The starting design is a 63-residue minibinder modelled against an NTF2 fold domain-containing protein from Empedobacter. All the structures here are predicted, and every statement about binding rests on a computed assessment of their interfaces, with nothing measured.

Target sequence: MNHIFLSLSFVFLLFNYSCGQDSKNRIALSKEAAEYQLKEVLANNKLHNIINSKDKIIKNQETLISVIEPILFDIYGKKNIEDQKPYGINDFGNYYVVNGTLDKNYIGGTFLIIIDKRNAQILKMTHGK

Starting binder sequence: VREALRRLREEIEFRRYKVLPNGEIVVKAPVDDGDELVEITIPGDATDEEIERAVREAIARAQ

Co-folded model of the target and the binder:
């Protein structure tokens, strides 16, 4: 059957793409196999958000901050975002709403991000002027 | 004074400023796309041109 043949070919191709370190003994998807996984999901909306977890994947504020800060830092600048601490964090069940803050008397814009705890989908991300 | 602050705020989107009780102006200006902030204090009687120059020079020095 083609199932066994495909599995052997897949393993052989992945082994050939290993980098030059000890990771040569690691098996990873080829770029072609990875592209197939992506295309399968894109072709069928019912395959979106298939997550092997019964619970929300953003379970607490620590995880929330660890997820959003790398994105906010890269887009809006690390020092700019850090200057907006402490963040306002509001929990609405399946969603977090997070806003930057400024010291009293400062005039300026802050970030706003709204994220779905269940799949880490960013529903809105903006920064005021 | 206020025109320079308005123009600079529009130009460097993430700018912060406040006016102290003594009239001095504190500006926090992002540099390196917001990865760094420079903070300067400008005399309250500075002209718009003096404010812009002070902010731009502080940004240039920080880079």
């Amino acid at each position: 059957m083609n199932h066994i043949f495909l599995s052997l070919s897949f393993v052989f191709l992945l082994f050939n793409y290993s980098c030059g370190q000890d990771s040569k003994n690691r098996i990873a998807l080829s770029k072609e196999a990875a592209e197939y996984q992506l295309k399968e999901v894109l072709a069928n909306n019912k395959l979106h958000n298939i997550i092997n977890s019964k619970d929300k994947i953003i379970k607490n504020q620590e995880t929330l901050i660890s997820v959003i800060e790398p994105i906010l830092f890269d887009i809006y600048g690390k020092k700019n975002i850090e200057d907006q601490k402490p963040y306002g964090i509001n929990d609405f069940g399946n969603y977090y709403v997070v806003n930057g803050t400024l010291d009293k008397n400062y005039i300026g814009g802050t970030f706003l991000i709204i994220i779905d705890k269940r799949n880490a989908q960013i529903l809105k991300m903006t920064h005021g002027k | 004074v206020r025109e320079a602050l308005r123009r600079l705020r529009e130009e460097i989107e993430f700018r912060r400023y406040k006016v102290l009780p003594n009239g001095e102006i504190v500006v926090k200006a992002p540099v390196d796309d917001g990865d760094e902030l420079v903070e300067i204090t400008i005399p309250g009687d500075a002209t718009d041109e003096e404010i812009e120059r002070a902010v731009r020079e502080a940004i240039a020095r920080a880079q």

The binder meets the target mainly through three strands and their neighbouring loops. On the first strand, Y17 pairs its backbone with target I107, K18 lies against target Y106, and R16 rests on target L102 and Y106 while hydrogen bonding to N80 and the G109 backbone. On the second, K28 forms a salt bridge with target D83 and also leans on Y106.

Binder residues G34 to L37 run past the target's helical stretch from K78 to D83, with G34 making backbone hydrogen bonds there. Binder F14 sits against target Y76, N80 and H127, and R9, on the first helix, bonds to the backbone of the target's last residue, K129. Each variant is compared with the parent sequence, meaning the best design up to that point.

The first variant, R15P, is predicted to bind much more tightly. Both arginine and proline at this loop position only graze target I107 and G108. Elsewhere, binder P30 settles against target N80, and R9 loses its bond to K129. Proline restricts backbone motion, so it may hold the loop in a shape that presents the first strand well, though the contacts alone do not explain so large a gain. R15P enters the parent sequence.

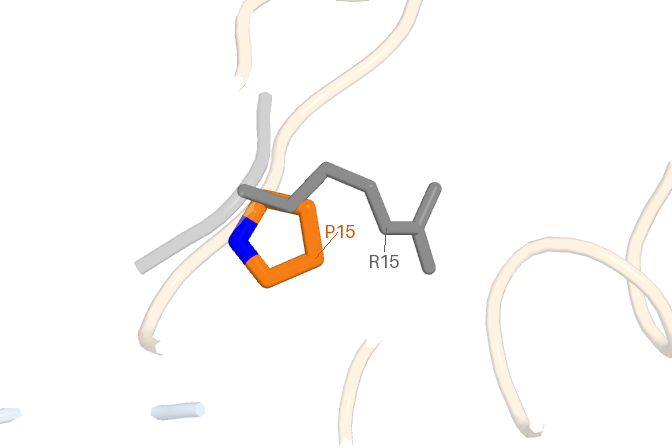
Close-up of R15P, with the old side chain gray and the new one orange; target residues, blue in these close-ups, are too distant to be drawn here. Throughout, dashed lines are the polar contacts of just the one model drawn; some don't hold up in repeat predictions, and the text doesn't count them.

R16E/E39M brings a large predicted loss. In the parent, R16 hydrogen bonds to target N80, forms a salt bridge with D83 and lies on L102 and Y106, whereas E39 only brushes Y106. The variant cannot be placed on the target with any certainty. A glutamate facing the acidic D83 is a plausible cause, but the two changes are not separated here, and neither is kept.

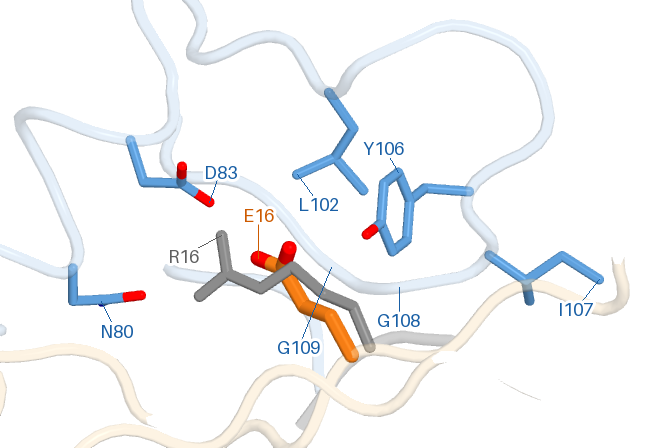
R16E, with the variant laid onto the earlier design's pose, among target N80, D83, L102, Y106 and I107 to G109.

K28Q ranks far lower than the parent. The lysine lies along target D83 and Y106 and pairs its charge with D83, while glutamine hardly reaches either. This second-strand position appears to need both the reach and the positive charge of lysine, which stays.

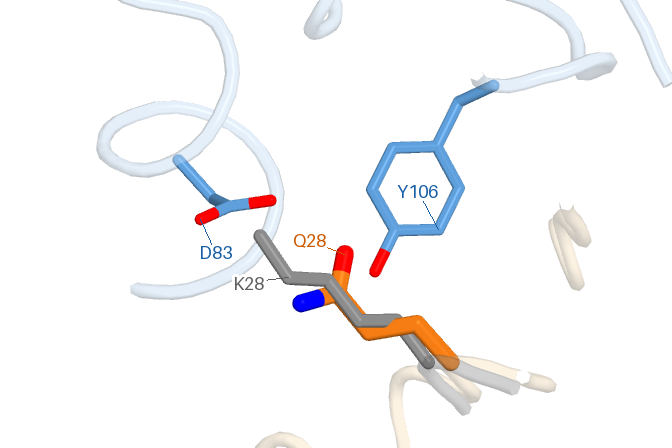
K28Q beside target D83 and Y106.

Next, R9L/D35N is predicted to stabilize the complex. Binder R9 had been resting against target K129, and leucine makes only glancing contact. N35 keeps the hydrogen bond that D35 made to the target's K78 backbone, and binder I12 gains a backbone hydrogen bond to K129. Removing a positive charge near that lysine may help, but the gain cannot be assigned to either change alone. Both are carried forward, making the parent R9L/R15P/D35N.

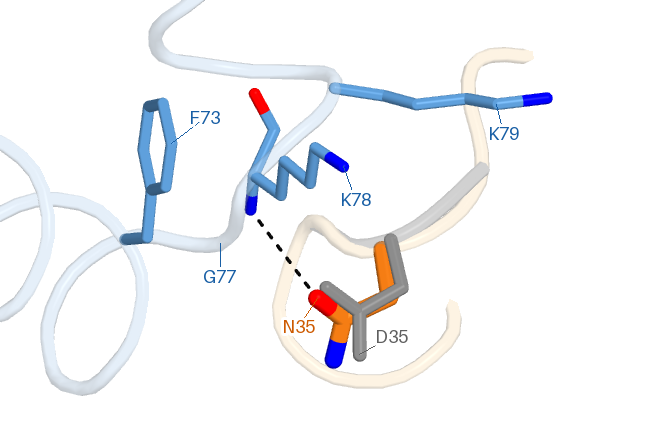
D35N near target F73, G77, K78 and K79.

With R16S, the binder is predicted to bind more weakly. Serine still touches target L102 but loses the hydrogen bond to N80, the salt bridge with D83 and the contact with Y106. A new hydrogen bond from binder E39 to Y106 evidently does not make up for them. Arginine seems suited to this site because its long stem can lie on hydrophobic groups while its charged tip reaches polar ones, and it is retained.

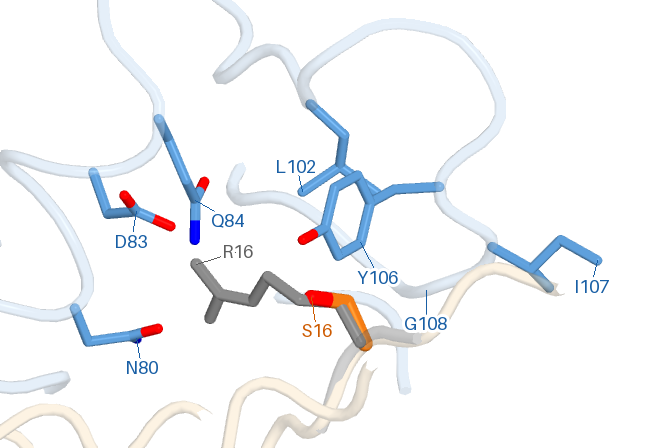
R16S with target N80, D83, Q84, L102, Y106, I107 and G108.

E36S leaves the ranking essentially unchanged. The glutamate on the third strand forms a salt bridge with target K79, which serine scarcely contacts. This charge pair seems to add little, perhaps because water competes well for both partners. With nothing gained, the parent keeps E36.

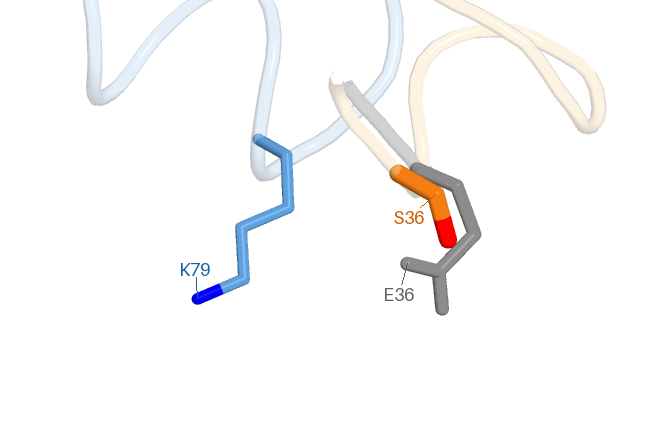
E36S next to target K79.

Y17K is less likely to bind, by the model. Lysine preserves the backbone pairing with target I107 but gives up the tyrosine's packing against that residue, and the bond from binder I12 to K129 also disappears. The backbone pairing therefore seems to work best with a ring covering the hydrophobic isoleucine. Y17 remains.

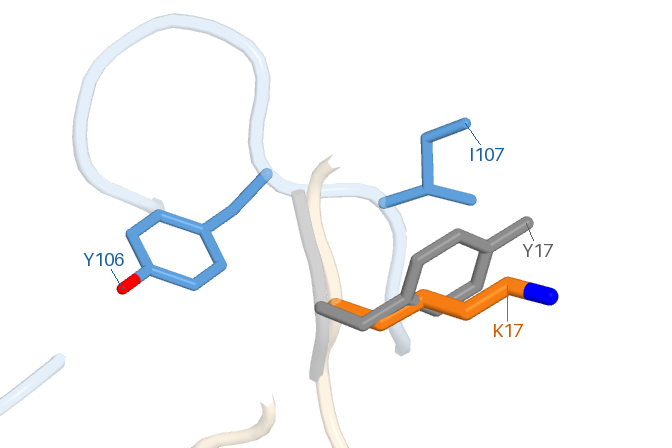
Y17K alongside target Y106 and I107.

The double change K28L/G34E is predicted to destabilize the complex greatly. Leucine keeps contact with target Y106 but loses D83, including the salt bridge. E34 lies against target Y76 and N80 and keeps glycine's backbone bond to N80, but not the one to K79. Binder F14 gains contact with N80, while E36 loses its salt bridge. The earlier K28Q result suggests that removing the lysine could account for much of the loss, leaving the share of G34E unknown. The pair is discarded.

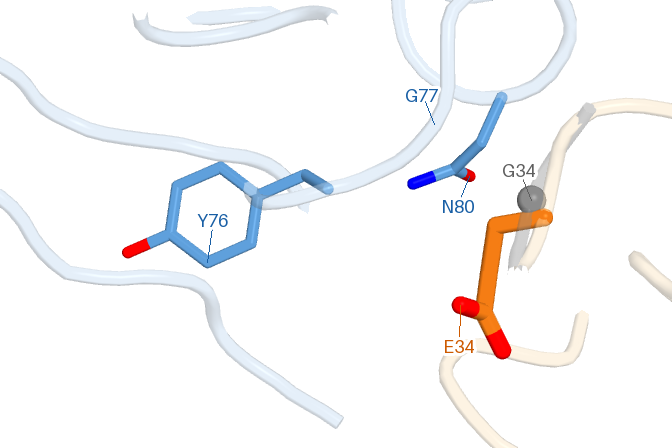
G34E with target Y76, G77 and N80.

G34R, made alone, ranks lower. Arginine hydrogen bonds to the backbone of target I75 and Y76 and rests on Y76, but glycine's backbone bonds to K79 and N80 are gone. Glycine may allow a close approach or a loop shape that a bulky residue cannot, so the new side-chain contacts look like a poor trade. The parent is unchanged.

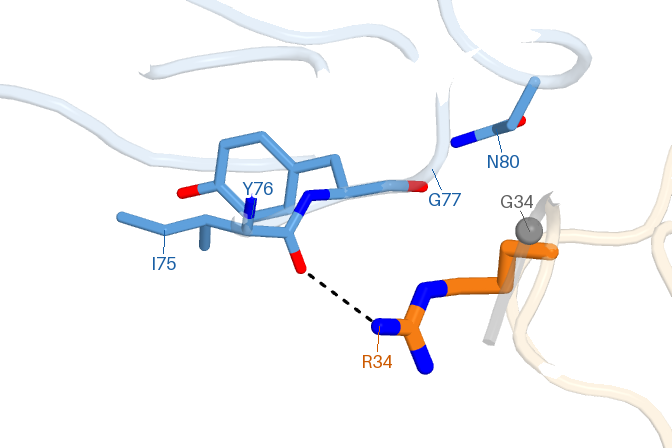
G34R among target I75, Y76, G77 and N80.

Back on the first helix, L9G gives a predicted loss. Leucine's light touch on target K129 gives way to no lasting contact, and the I12 backbone bond to K129 is lost. Glycine tends to loosen helices, which could unsettle the loop that follows. L9 stays.

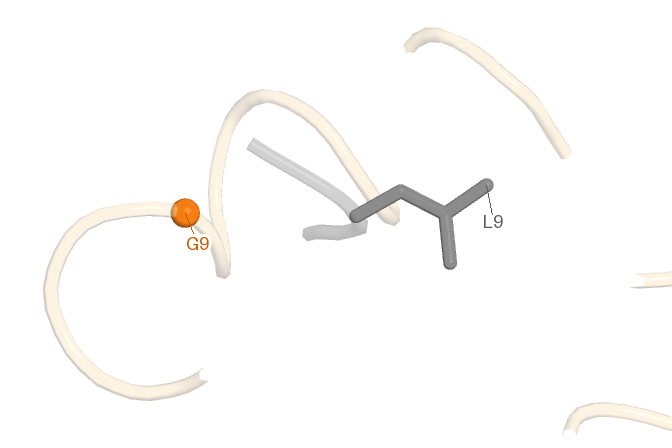
L9G, with the old binder laid onto the new pose and no target residue near enough to be drawn.

G34H is predicted to bind more weakly. Histidine leans on target Y76 but, like arginine, forfeits the backbone bonds to K79 and N80. Binder E13 gains a backbone bond to K129 and P15 comes to rest against that residue, while E36 loses its salt bridge with K79. Again, added contacts do not appear to replace glycine's backbone bonds, and G34 is kept.

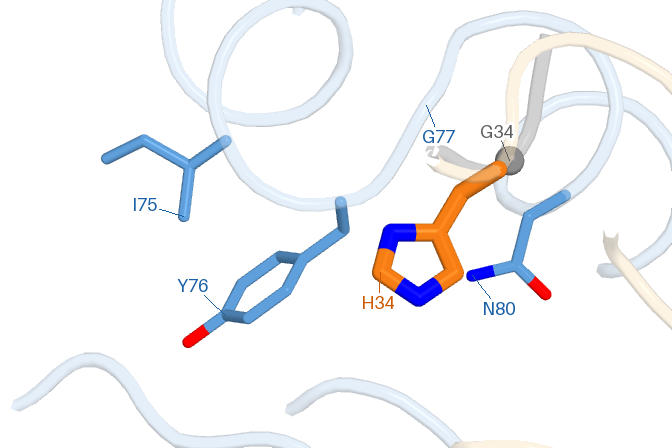
G34H with target I75, Y76, G77 and N80.

For L37P, the predicted loss is large. Leucine sits against target D83, whereas proline makes no consistent contact. Binder R16 also loses its salt bridge with D83, and G34 its backbone bonds to K79 and N80, although F14 gains contact with N80 and R16 a bond to the G109 backbone. Proline lacks a backbone NH and fits poorly in strands, so it probably distorts the third strand and shifts the wider interface. It is not adopted.

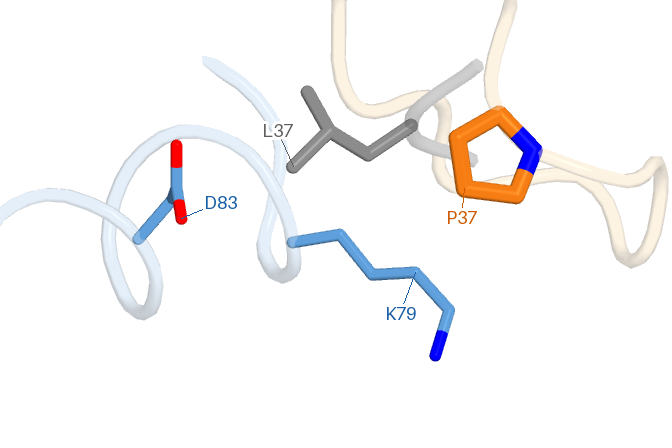
L37P near target K79 and D83.

R16G makes the design far less likely to bind, by the model. With the side chain that links target N80, D83, L102 and Y106 removed, the prediction finds no reliable placement for the binder. Glycine may also weaken the first strand, which would help explain why it fares worse than serine. The parent keeps its arginine.

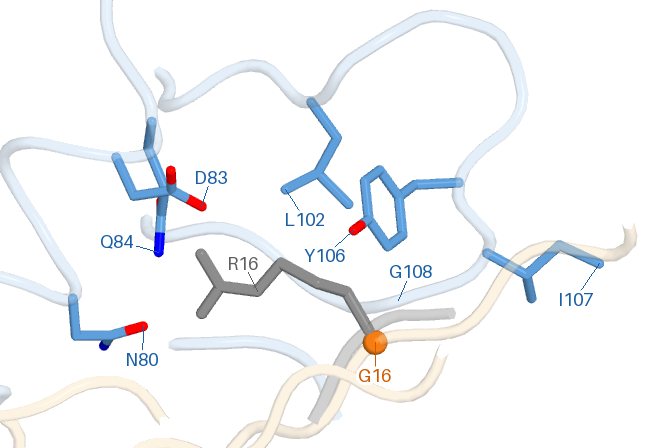
R16G with target N80, D83, Q84, L102, Y106, I107 and G108.

E36P ranks much lower. The salt bridge with target K79 disappears and proline finds no stable partner, while binder D33 gains a backbone bond to target G77. Since serine gave up the same salt bridge at no evident cost, the likelier cause is proline's effect on the strand backbone. E36 again stays.

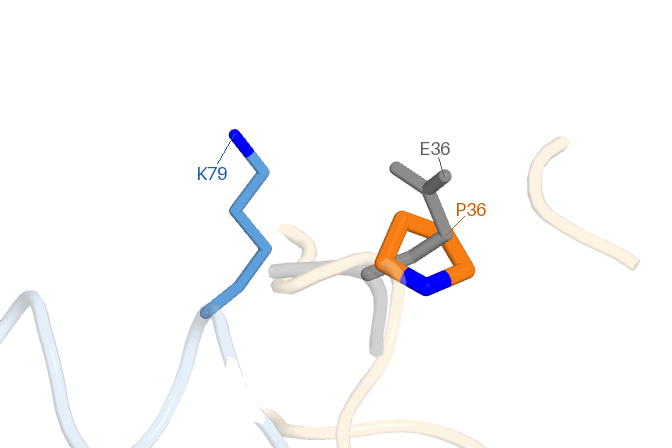
E36P beside target K79.

L9Y is predicted to destabilize the complex. Tyrosine packs against target K129 more fully than leucine does, yet the I12 backbone bond to K129 is lost, as it was with glycine. That bond is also missing when arginine rests on K129, suggesting that a medium-sized side chain supports this region without crowding it. Leucine is retained.

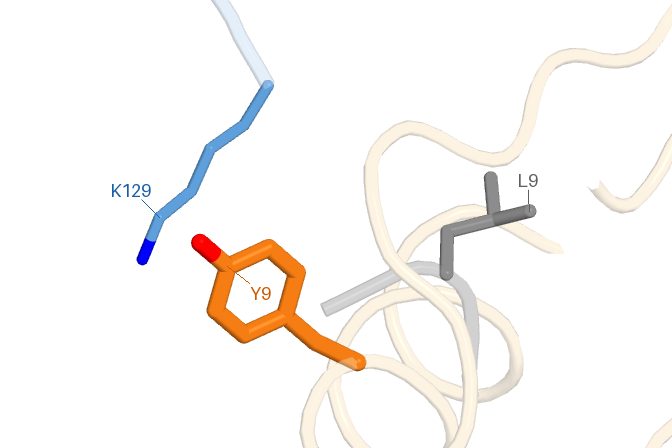
L9Y and target K129, with the old binder laid onto the new pose.

I12L yields a predicted gain. Both residues make the same backbone hydrogen bond to target K129, so the contacts offer no direct explanation. Leucine, which does not branch next to the backbone, may simply fit the loop more comfortably. The change is kept.

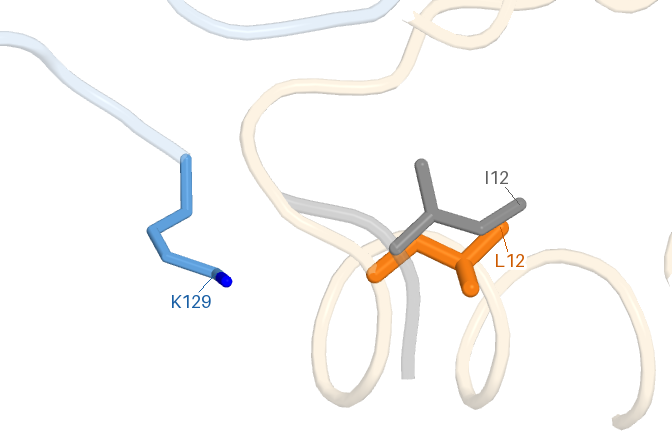
I12L next to target K129.

The best design overall is R9L/I12L/R15P/D35N, which ranks far higher than the start and has a confidently predicted interface.

Final binder sequence: VREALRRLLEELEFPRYKVLPNGEIVVKAPVDDGNELVEITIPGDATDEEIERAVREAIARAQ

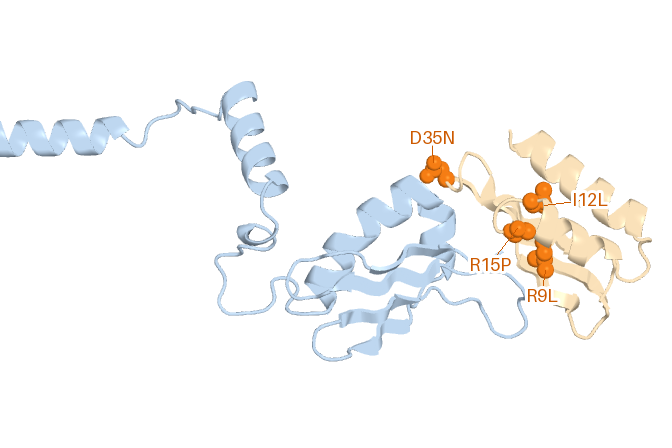
The whole final complex, with the target pale blue, the binder pale orange and the side chains that differ from the start as orange spheres.

Against this target, the predictions favor long, positively charged side chains at binder positions 16 and 28, where arginine and lysine pair with target D83 and lie on Y106. They favor tyrosine at 17 to cover target I107 over the backbone pairing, and glycine at 34 to bond with the backbone of K79 and N80. Binder F14, K18, P30 and L37 supply further packing, though only L37 was varied.

Around this core, the favored changes appear to help through backbone shape. Proline suits loop position 15, and leucines suit 9 and 12, near where the E10 and L12 backbones bond to target K129. Asparagine at 35 keeps the bond to target K78, though its own benefit is unresolved, and position 36 accepts serine as readily as glutamate. The predictions argue against removing the charge at 16 or 28, putting lysine at 17, adding bulk at 34, using glycine or tyrosine at 9, and placing proline in the third strand at 36 or 37.